A binder at this site on UPF0102 protein SAMN05421795_102488, from Rhodobacterales, had to meet several chemical demands at once. The surface combined nonpolar side chains that favor burial, exposed backbone groups that need hydrogen-bond partners when water is displaced, and charged arginines and aspartates. All structures and binding outcomes described here came from computation, and none was measured.

Target sequence: MDPKINHLAGMAAEAQVAALYERAGNRVAARRWRGPSGEIDLILRDGATGLIFVEVKKSRSHAEAAQRVSARQRARIGRAACEFVAREDGGRFDRTMRFDVALVDALGCIEIRKDAFRPGD

Starting minibinder, 77 residues: MDYAKFLSGAKSAKDLAKRAVEVAKDPNTTMAEFKKIKKAAEAQIKKLKKLDDSPEARGYRNNVLVTLELIEHQANQ

Co-folded model of the target and the binder:
């Protein structure tokens, strides 16, 4: 297989997920955003005041990918989300926040689970 | 300031989120103080959820949970 063709065919699952959110009317705020506490796979704006933080889970099937986000990972994502608002959103903390999971199977099929977890849960 | 009392006075999820951010501005919060802050915030979240469980209110309650993670991290430094 041609390395360029394989690379293109293996386009990051996060880019496909971002496209789904954009088609739904959301605007990408960041991809693979890294703060001191860790990385967030995808961040979207929802209207004027909403933020959507997305964990992209890739596996052989949606059932396997549907495993819960661990408590440690939820706490890390929560801290990173706060860091994002402080650094990138002008320190405006009067935002609604939603935490989604995007499940991506081996065929590249995507299922979005809105409001899938909460930090510190 | 008594941060636990301050948070308990919030009348909406949006108000609670705003108050939590004000608490987070104090870089000197101790872990003992944080435990009181968390207890008060969680109690107020439960109270406010019973009054308004709309998607918007839920989003602000999520904001409070994020802000508590920041306050805890600061208290551990």
């Amino acid at each position: 297989m041609d390395p360029k063709i394989n690379h293109l065919a293996g386009m990051a699952a996060e880019a496909q997920v971002a496209a789904l959110y954009e088609r739904a009317g959301n605007r990408v705020a960041a991809r693979r955003w890294r703060g001191p506490s860790g990385e967030i796979d995808l961040i979207l704006r929802d209207g004027a005041t909403g933020l959507i933080f997305v964990e992209v889970k890739k596996s052989r099937s949606h059932a396997e990918a549907a495993q819960r986000v661990s408590a440690r990972q939820r706490a890390r994502i929560g801290r990173a989300a706060c860091e994002f608002v402080a650094r990138e959103d002008g320190g405006r903390f009067d935002r609604t926040m939603r935490f989604d999971v995007a499940l991506v199977d081996a065929l590249g099929c995507i299922e979005i689970r809105k409001d899938a977890f909460r930090p510190g849960d | 300031m008594d941060y636990a009392k301050f948070l308990s006075g919030a009348k909406s999820a949006k108000d609670l989120a705003k108050r939590a951010v004000e608490v987070a501005k104090d870089p000197n919060t101790t872990m003992a103080e944080f435990k009181k802050i968390k207890k008060a915030a969680e109690a107020q979240i439960k109270k406010l959820k019973k009054l308004d469980d709309s998607p918007e209110a839920r989003g602000y309650r999520n904001n409070v949970l994020v802000t508590l993670e920041l306050i805890e991290h600061q208290a551990n430094q």

The starting binder met the target through its fourth helix. Each round was compared with the parent sequence, meaning the best design up to that point. All substitutions were in the binder, and target residues are labelled as such.

## Round 1: G59Q

G59Q added a side chain to a helix 4 glycine whose backbone hydrogen-bonded to that of target M97. Predicted binding was much weaker. Q59 lay against target T96, the binder shifted, and both the hydrogen bond and the salt bridge from binder R58 to target D115 disappeared. In this background, the added bulk apparently disturbed the close approach of the backbones.

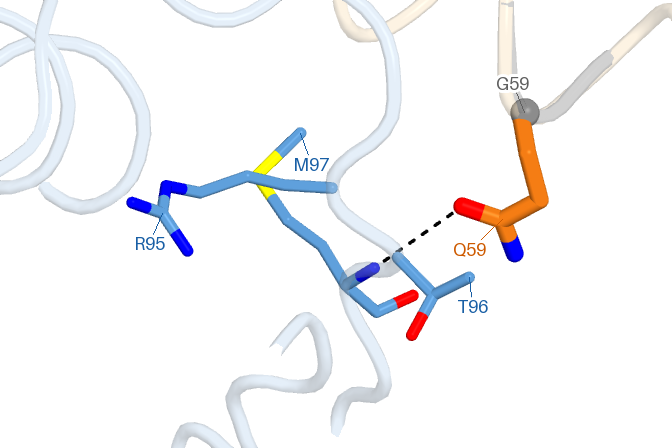
G59Q near target R95, T96 and M97, with the old binder laid onto the new pose (old side chain gray, new orange, target residues blue). Only one of the repeated predictions is pictured each time, with dashes for its possible hydrogen bonds; the text goes by what most predictions agree on, which may be fewer bonds.

## Round 2: V66Q

V66Q replaced a helix 4 valine nestled among target G78, A81, C82, M97, F99 and P119. The substitution was predicted to be strongly deleterious, and no reliable bound arrangement emerged. A polar amide was probably costly to bury in this largely nonpolar pocket.

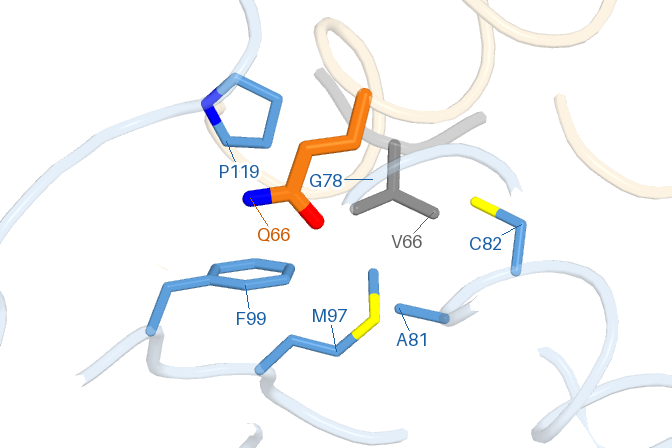
V66Q with target G78, A81, C82, M97, F99 and P119.

## Round 3: E56N/G59I

E56N/G59I altered two helix 4 residues: E56, which grazed target T96, and G59, the backbone partner of target M97. The pair was predicted to diminish binding sharply, and the binder could not be placed with confidence. Branched isoleucine may have crowded the target strand, although neither substitution was tested alone.

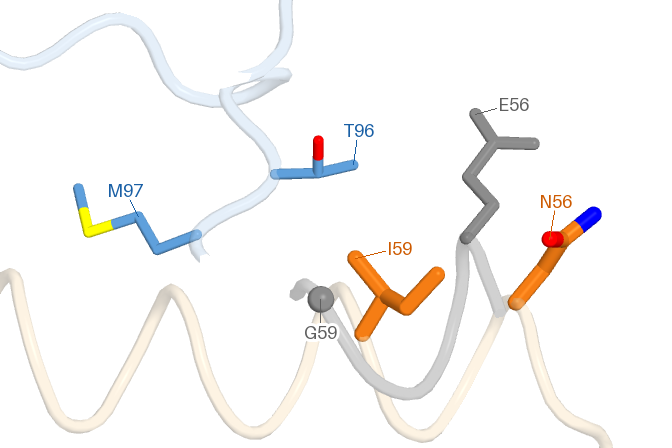
E56N/G59I with target T96 and M97.

## Round 4: G59K/V66I

G59K/V66I put lysine at the backbone contact with target M97 and enlarged the valine in the nonpolar pocket. This variant was expected to be a far weaker binder. Its position on the target was uncertain, and crowding at either site could have been responsible.

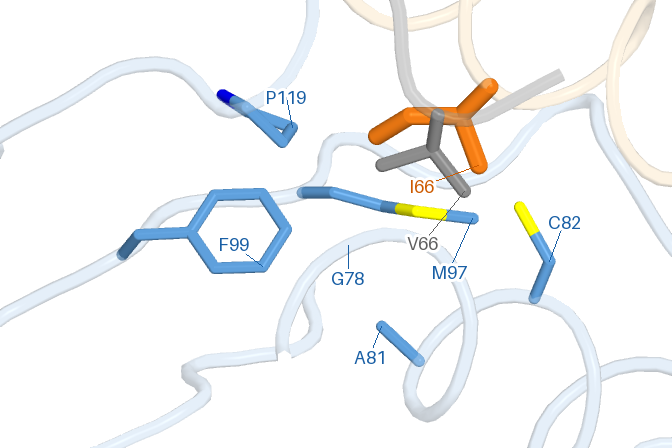
V66I with target G78, A81, C82, M97, F99 and P119.

## Round 5: V66M

V66M exchanged the pocket valine for a longer, flexible residue that was still nonpolar. It was predicted to destabilize the complex greatly. M66 retained target A81, C82 and M97 but lost target G78, F99 and P119, and binder E69 no longer packed against target R79. Taken with V66Q, this suggested that the pocket selected for shape as well as hydrophobicity.

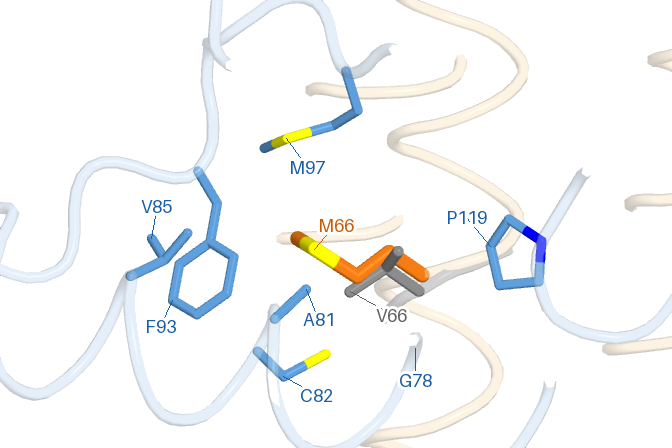
V66M with target G78, A81, C82, V85, F93, M97 and P119.

## Round 6: Y60Q

Y60Q removed a helix 4 aromatic ring that rested on target D94, R95 and T96. The change was predicted to be neutral and was not kept. Q60 touched only target T96, which implied that the ring itself was dispensable.

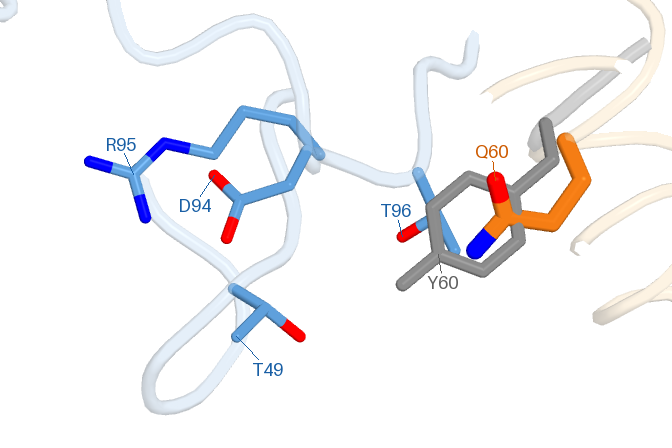
Y60Q with target T49, D94, R95 and T96.

## Round 7: Y60S

Y60S placed a much smaller residue opposite the same target loop, D94 to T96. Predicted binding was far weaker, with no dependable model of the complex. Since glutamine had been tolerated, serine may have been too short to reach the loop, or less able to support the helix.

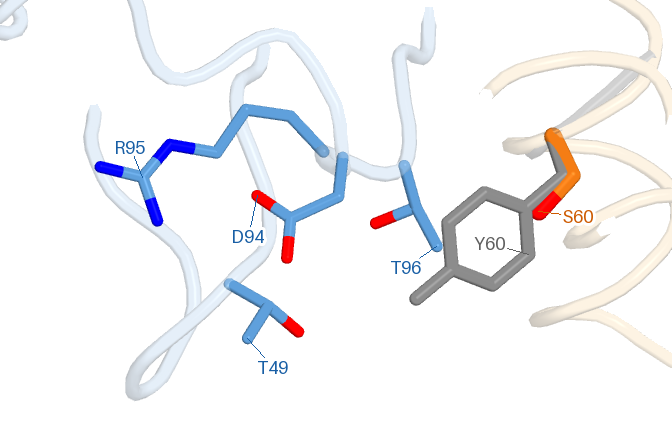
Y60S laid onto the earlier design's pose, with target T49, D94, R95 and T96.

## Round 8: G59M/L65E

G59M/L65E changed the glycine beside target M97 and a helix 4 leucine that leaned on target R118 and P119. Together they were predicted to be highly deleterious, and the binding geometry was unresolved. Bulk at position 59, lost nonpolar contact at position 65, or both might have accounted for this.

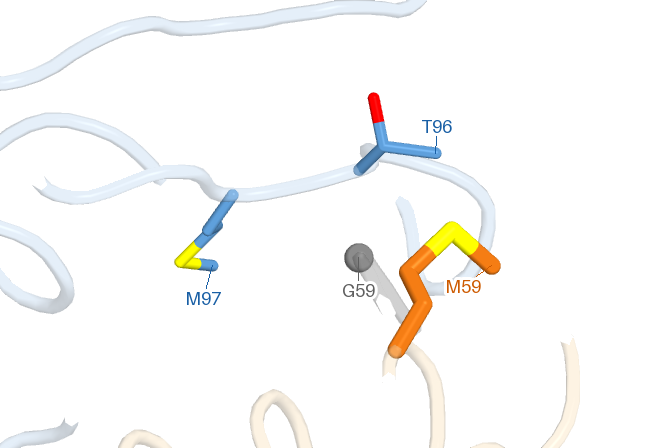
G59M with target T96 and M97.

## Round 9: L70V

L70V shortened a helix 4 leucine in contact with target C82. Predicted binding was essentially unchanged, and the parent sequence stood. V70 still reached target C82, so a smaller nonpolar residue seemed sufficient.

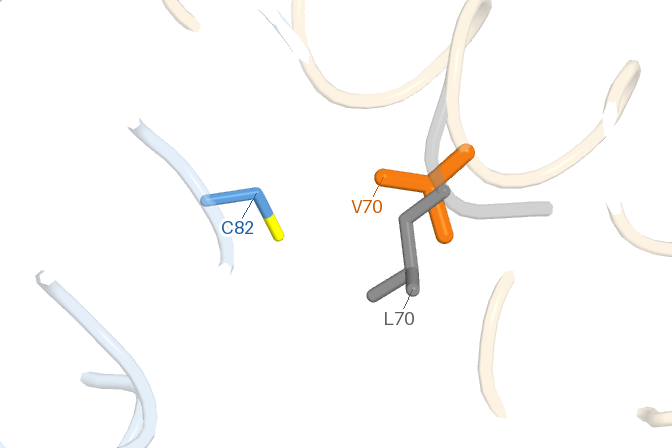
L70V with target C82.

## Round 10: N62M/L65A

N62M/L65A replaced a helix 4 asparagine that touched target M97 and hydrogen-bonded to its backbone, and trimmed the leucine over target R118 and P119. The result was expected to be a much weaker binder, and it yielded no trustworthy complex. Methionine cannot reproduce the amide's hydrogen bond and alanine covers less surface than leucine, so either loss could have contributed.

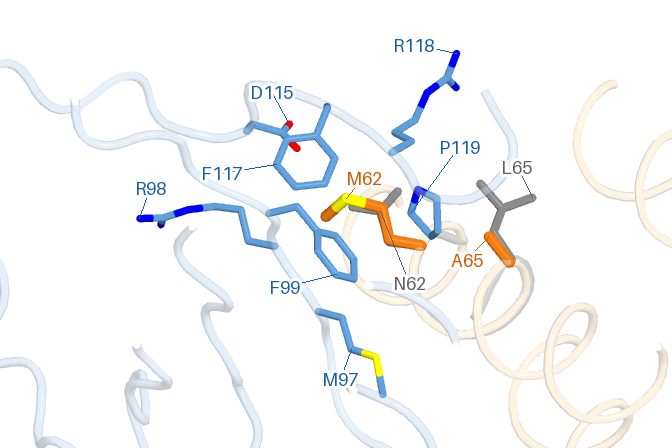
N62M/L65A laid onto the earlier design's pose, with target M97, R98, F99, D115, F117, R118 and P119.

## Round 11: R61S

R61S removed a helix 4 arginine that had no persistent contact with the target. It was predicted to boost binding and entered the parent sequence. S61 also lacked a steady partner, and binder V66 lost touch with target P119, so the contacts did not explain the gain. Reduced repulsion from target R118 was one possibility.

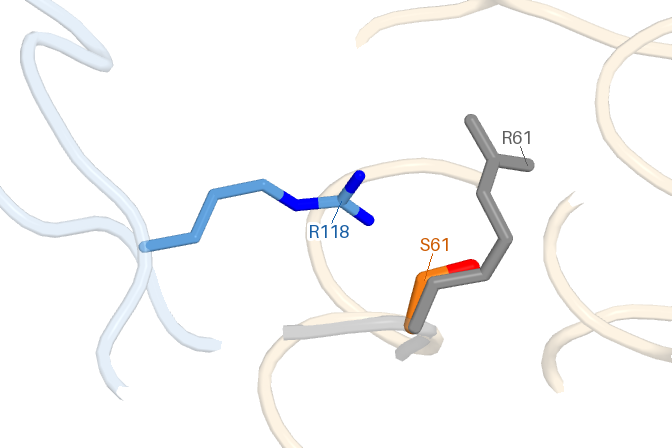
R61S with target R118.

## Round 12: R58M

R58M substituted an uncharged side chain for the helix 4 arginine that formed a salt bridge with target D115. Predicted binding was weaker than for the new parent sequence. M58 made no lasting contact, suggesting that the charge pair had helped to hold this part of the helix.

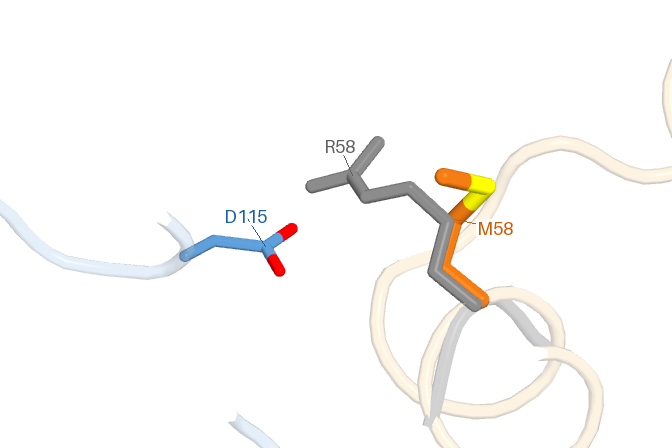
R58M with target D115.

## Round 13: E42N/E69Q

E42N/E69Q neutralized two glutamates. E42, in helix 3, had no regular target partner, while E69, in helix 4, by now only brushed target G78, R79 and P119. The pair was predicted to stabilize the complex, and both were carried forward.

Q69 packed against target A75, G78 and R79 and hydrogen-bonded to the backbone of that arginine, whereas N42 remained unengaged. Binder N62 and V66 gained contact with target P119, and binder Y60 lost target D94. Closer packing or reduced negative charge might have helped, but this round could not apportion the credit.

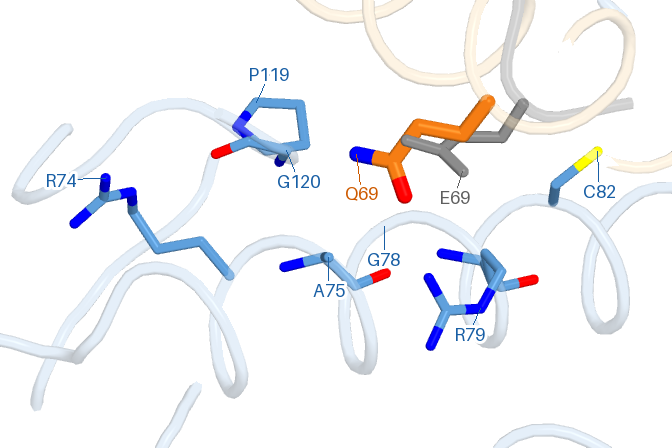
E69Q with target R74, A75, G78, R79, C82, P119 and G120.

## Round 14: L65K

L65K introduced a positive charge where leucine covered target R118 and P119. The substitution was predicted to diminish binding. K65 traded those contacts for a salt bridge with target D121, and binder N62 and V66 both lost target P119. The new charge pair probably failed to repay the lost packing.

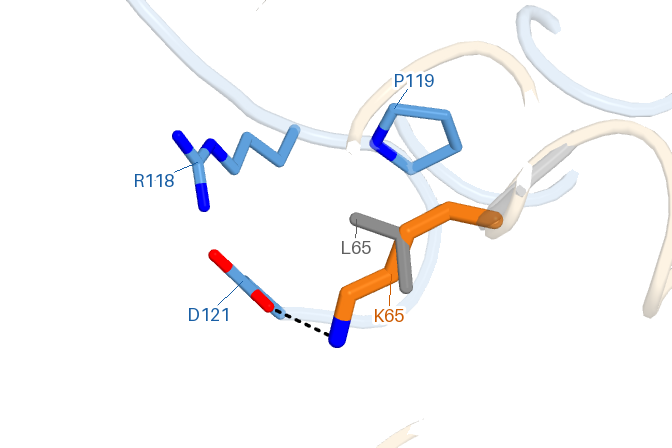
L65K with target R118, P119 and D121.

## Round 15: N63S

N63S shortened a helix 4 asparagine that lay against target M97 and hydrogen-bonded to the backbone of target F93 and R95. It was predicted to be beneficial and joined the parent sequence.

S63 kept the bond to target R95 and the contact with target M97, but not the bond to target F93. Binder A17 and V21, in helix 2, now reached target D94, and binder V66 met target F93, while binder L70 left target C82. The smaller residue may have let the target loop settle closer, outweighing the lost hydrogen bond.

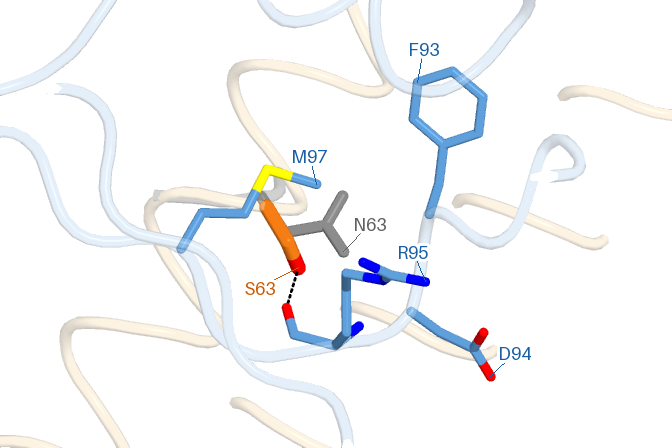
N63S with target F93, D94, R95 and M97.

## Round 16: V21K

V21K replaced the helix 2 valine that touched target F93 and D94. Predicted binding stayed about level, and valine was retained. K21 packed against target D94 and formed a salt bridge with it but lost target F93, changes that plausibly offset each other.

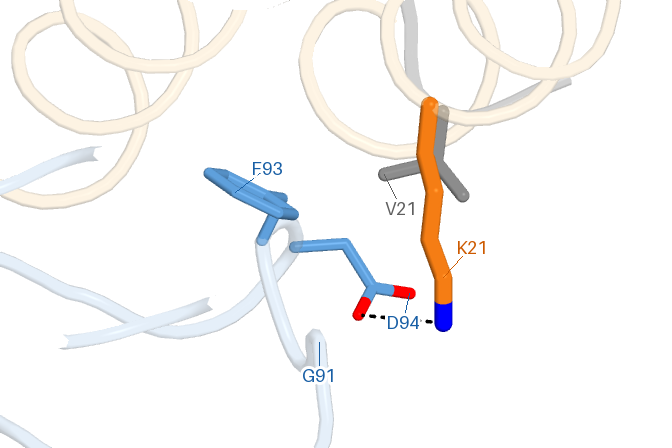
V21K with target G91, F93 and D94.

## Round 17: E22K/Y60R

E22K/Y60R reversed a helix 2 charge with no stable target contact and replaced the tyrosine resting on target R95 and T96. The combination was predicted to be neutral and was not adopted. R60 preserved both contacts and added a salt bridge to target D94, which binder A17 no longer touched; K22 found no partner. This was consistent with position 60 accepting long side chains of varied chemistry.

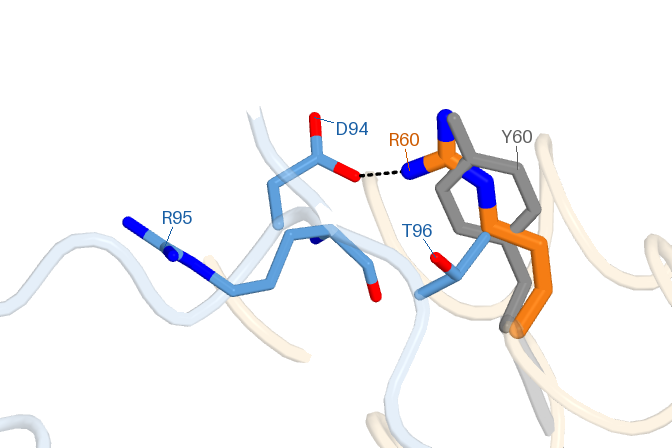
Y60R with target D94, R95 and T96.

## Round 18: G59Q

G59Q again replaced the glycine bonded to the backbone of target M97, now in a parent sequence carrying E42N/R61S/N63S/E69Q. It was predicted to be neutral, and glycine stayed. Unlike in round 1, the backbone hydrogen bond survived, and Q59 lay along target T96, M97 and R98. The intervening substitutions may have seated the helix in a way that accommodated the side chain.

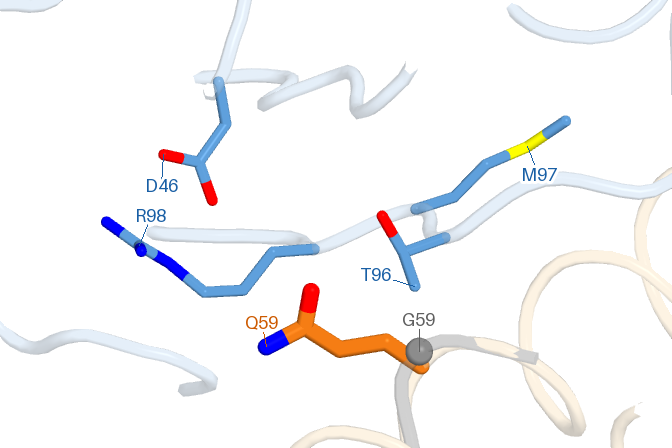
G59Q with target D46, T96, M97 and R98.

## Round 19: Q69E

Q69E restored glutamate where glutamine now contacted target R79 and C82. Predicted binding was about the same, leaving the parent sequence in place. E69 packed against target G78, R79 and C82, so the amide appeared unnecessary here. The gain in round 13 may have come from E42N, or glutamine may have mattered only before N63S.

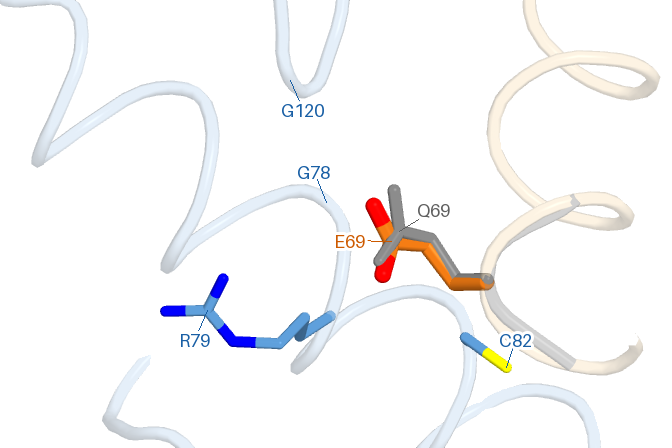
Q69E with target G78, R79, C82 and G120.

## The resulting design

The best design carried E42N/R61S/N63S/E69Q. Its predicted binding was far stronger than that of the starting sequence, and its interface was modelled with confidence.

Final sequence: MDYAKFLSGAKSAKDLAKRAVEVAKDPNTTMAEFKKIKKAANAQIKKLKKLDDSPEARGYSNSVLVTLQLIEHQANQ

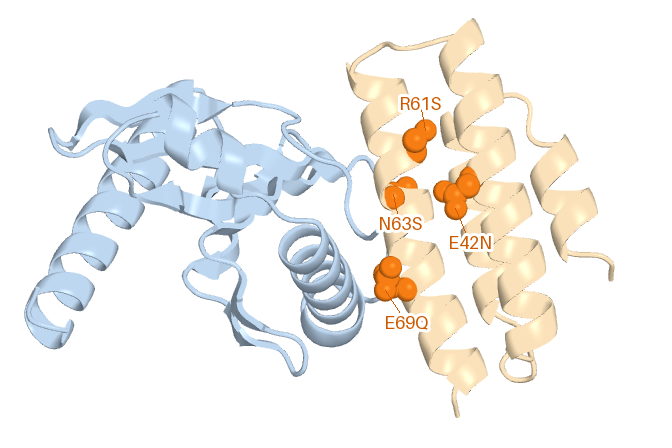
The whole final complex, with the target pale blue, the binder pale orange and side chains that differ from the start as orange spheres.

## What the predictions favored

The predictions favored a helix that combined compact nonpolar packing with hydrogen bonds to the target backbone. Binder V66 sat among target A81, C82, F93, M97, F99 and P119, with binder L65 covering target R118 and P119 and binder R58 pairing with target D115. Binder G59 and N62 bonded to the backbone of target M97, and serine was preferred over asparagine at position 63, opposite target R95.

Other binder positions allowed more freedom. Position 60 accepted tyrosine, glutamine or arginine (the last tested with E22K), position 69 glutamine or glutamate, position 70 leucine or valine, and position 21 valine or lysine. Serine was favored over arginine at position 61, despite making no steady contact.

The predictions argued against longer or polar residues at binder position 66, serine at 60, lysine at 65 and loss of the positive charge at 58. Glycine was the safest choice at 59, where glutamine was tolerated only in the later background. No variant that added a salt bridge improved predicted binding, so the models favored preserving close packing and the backbone bonds to target R95 and M97 over adding charge pairs.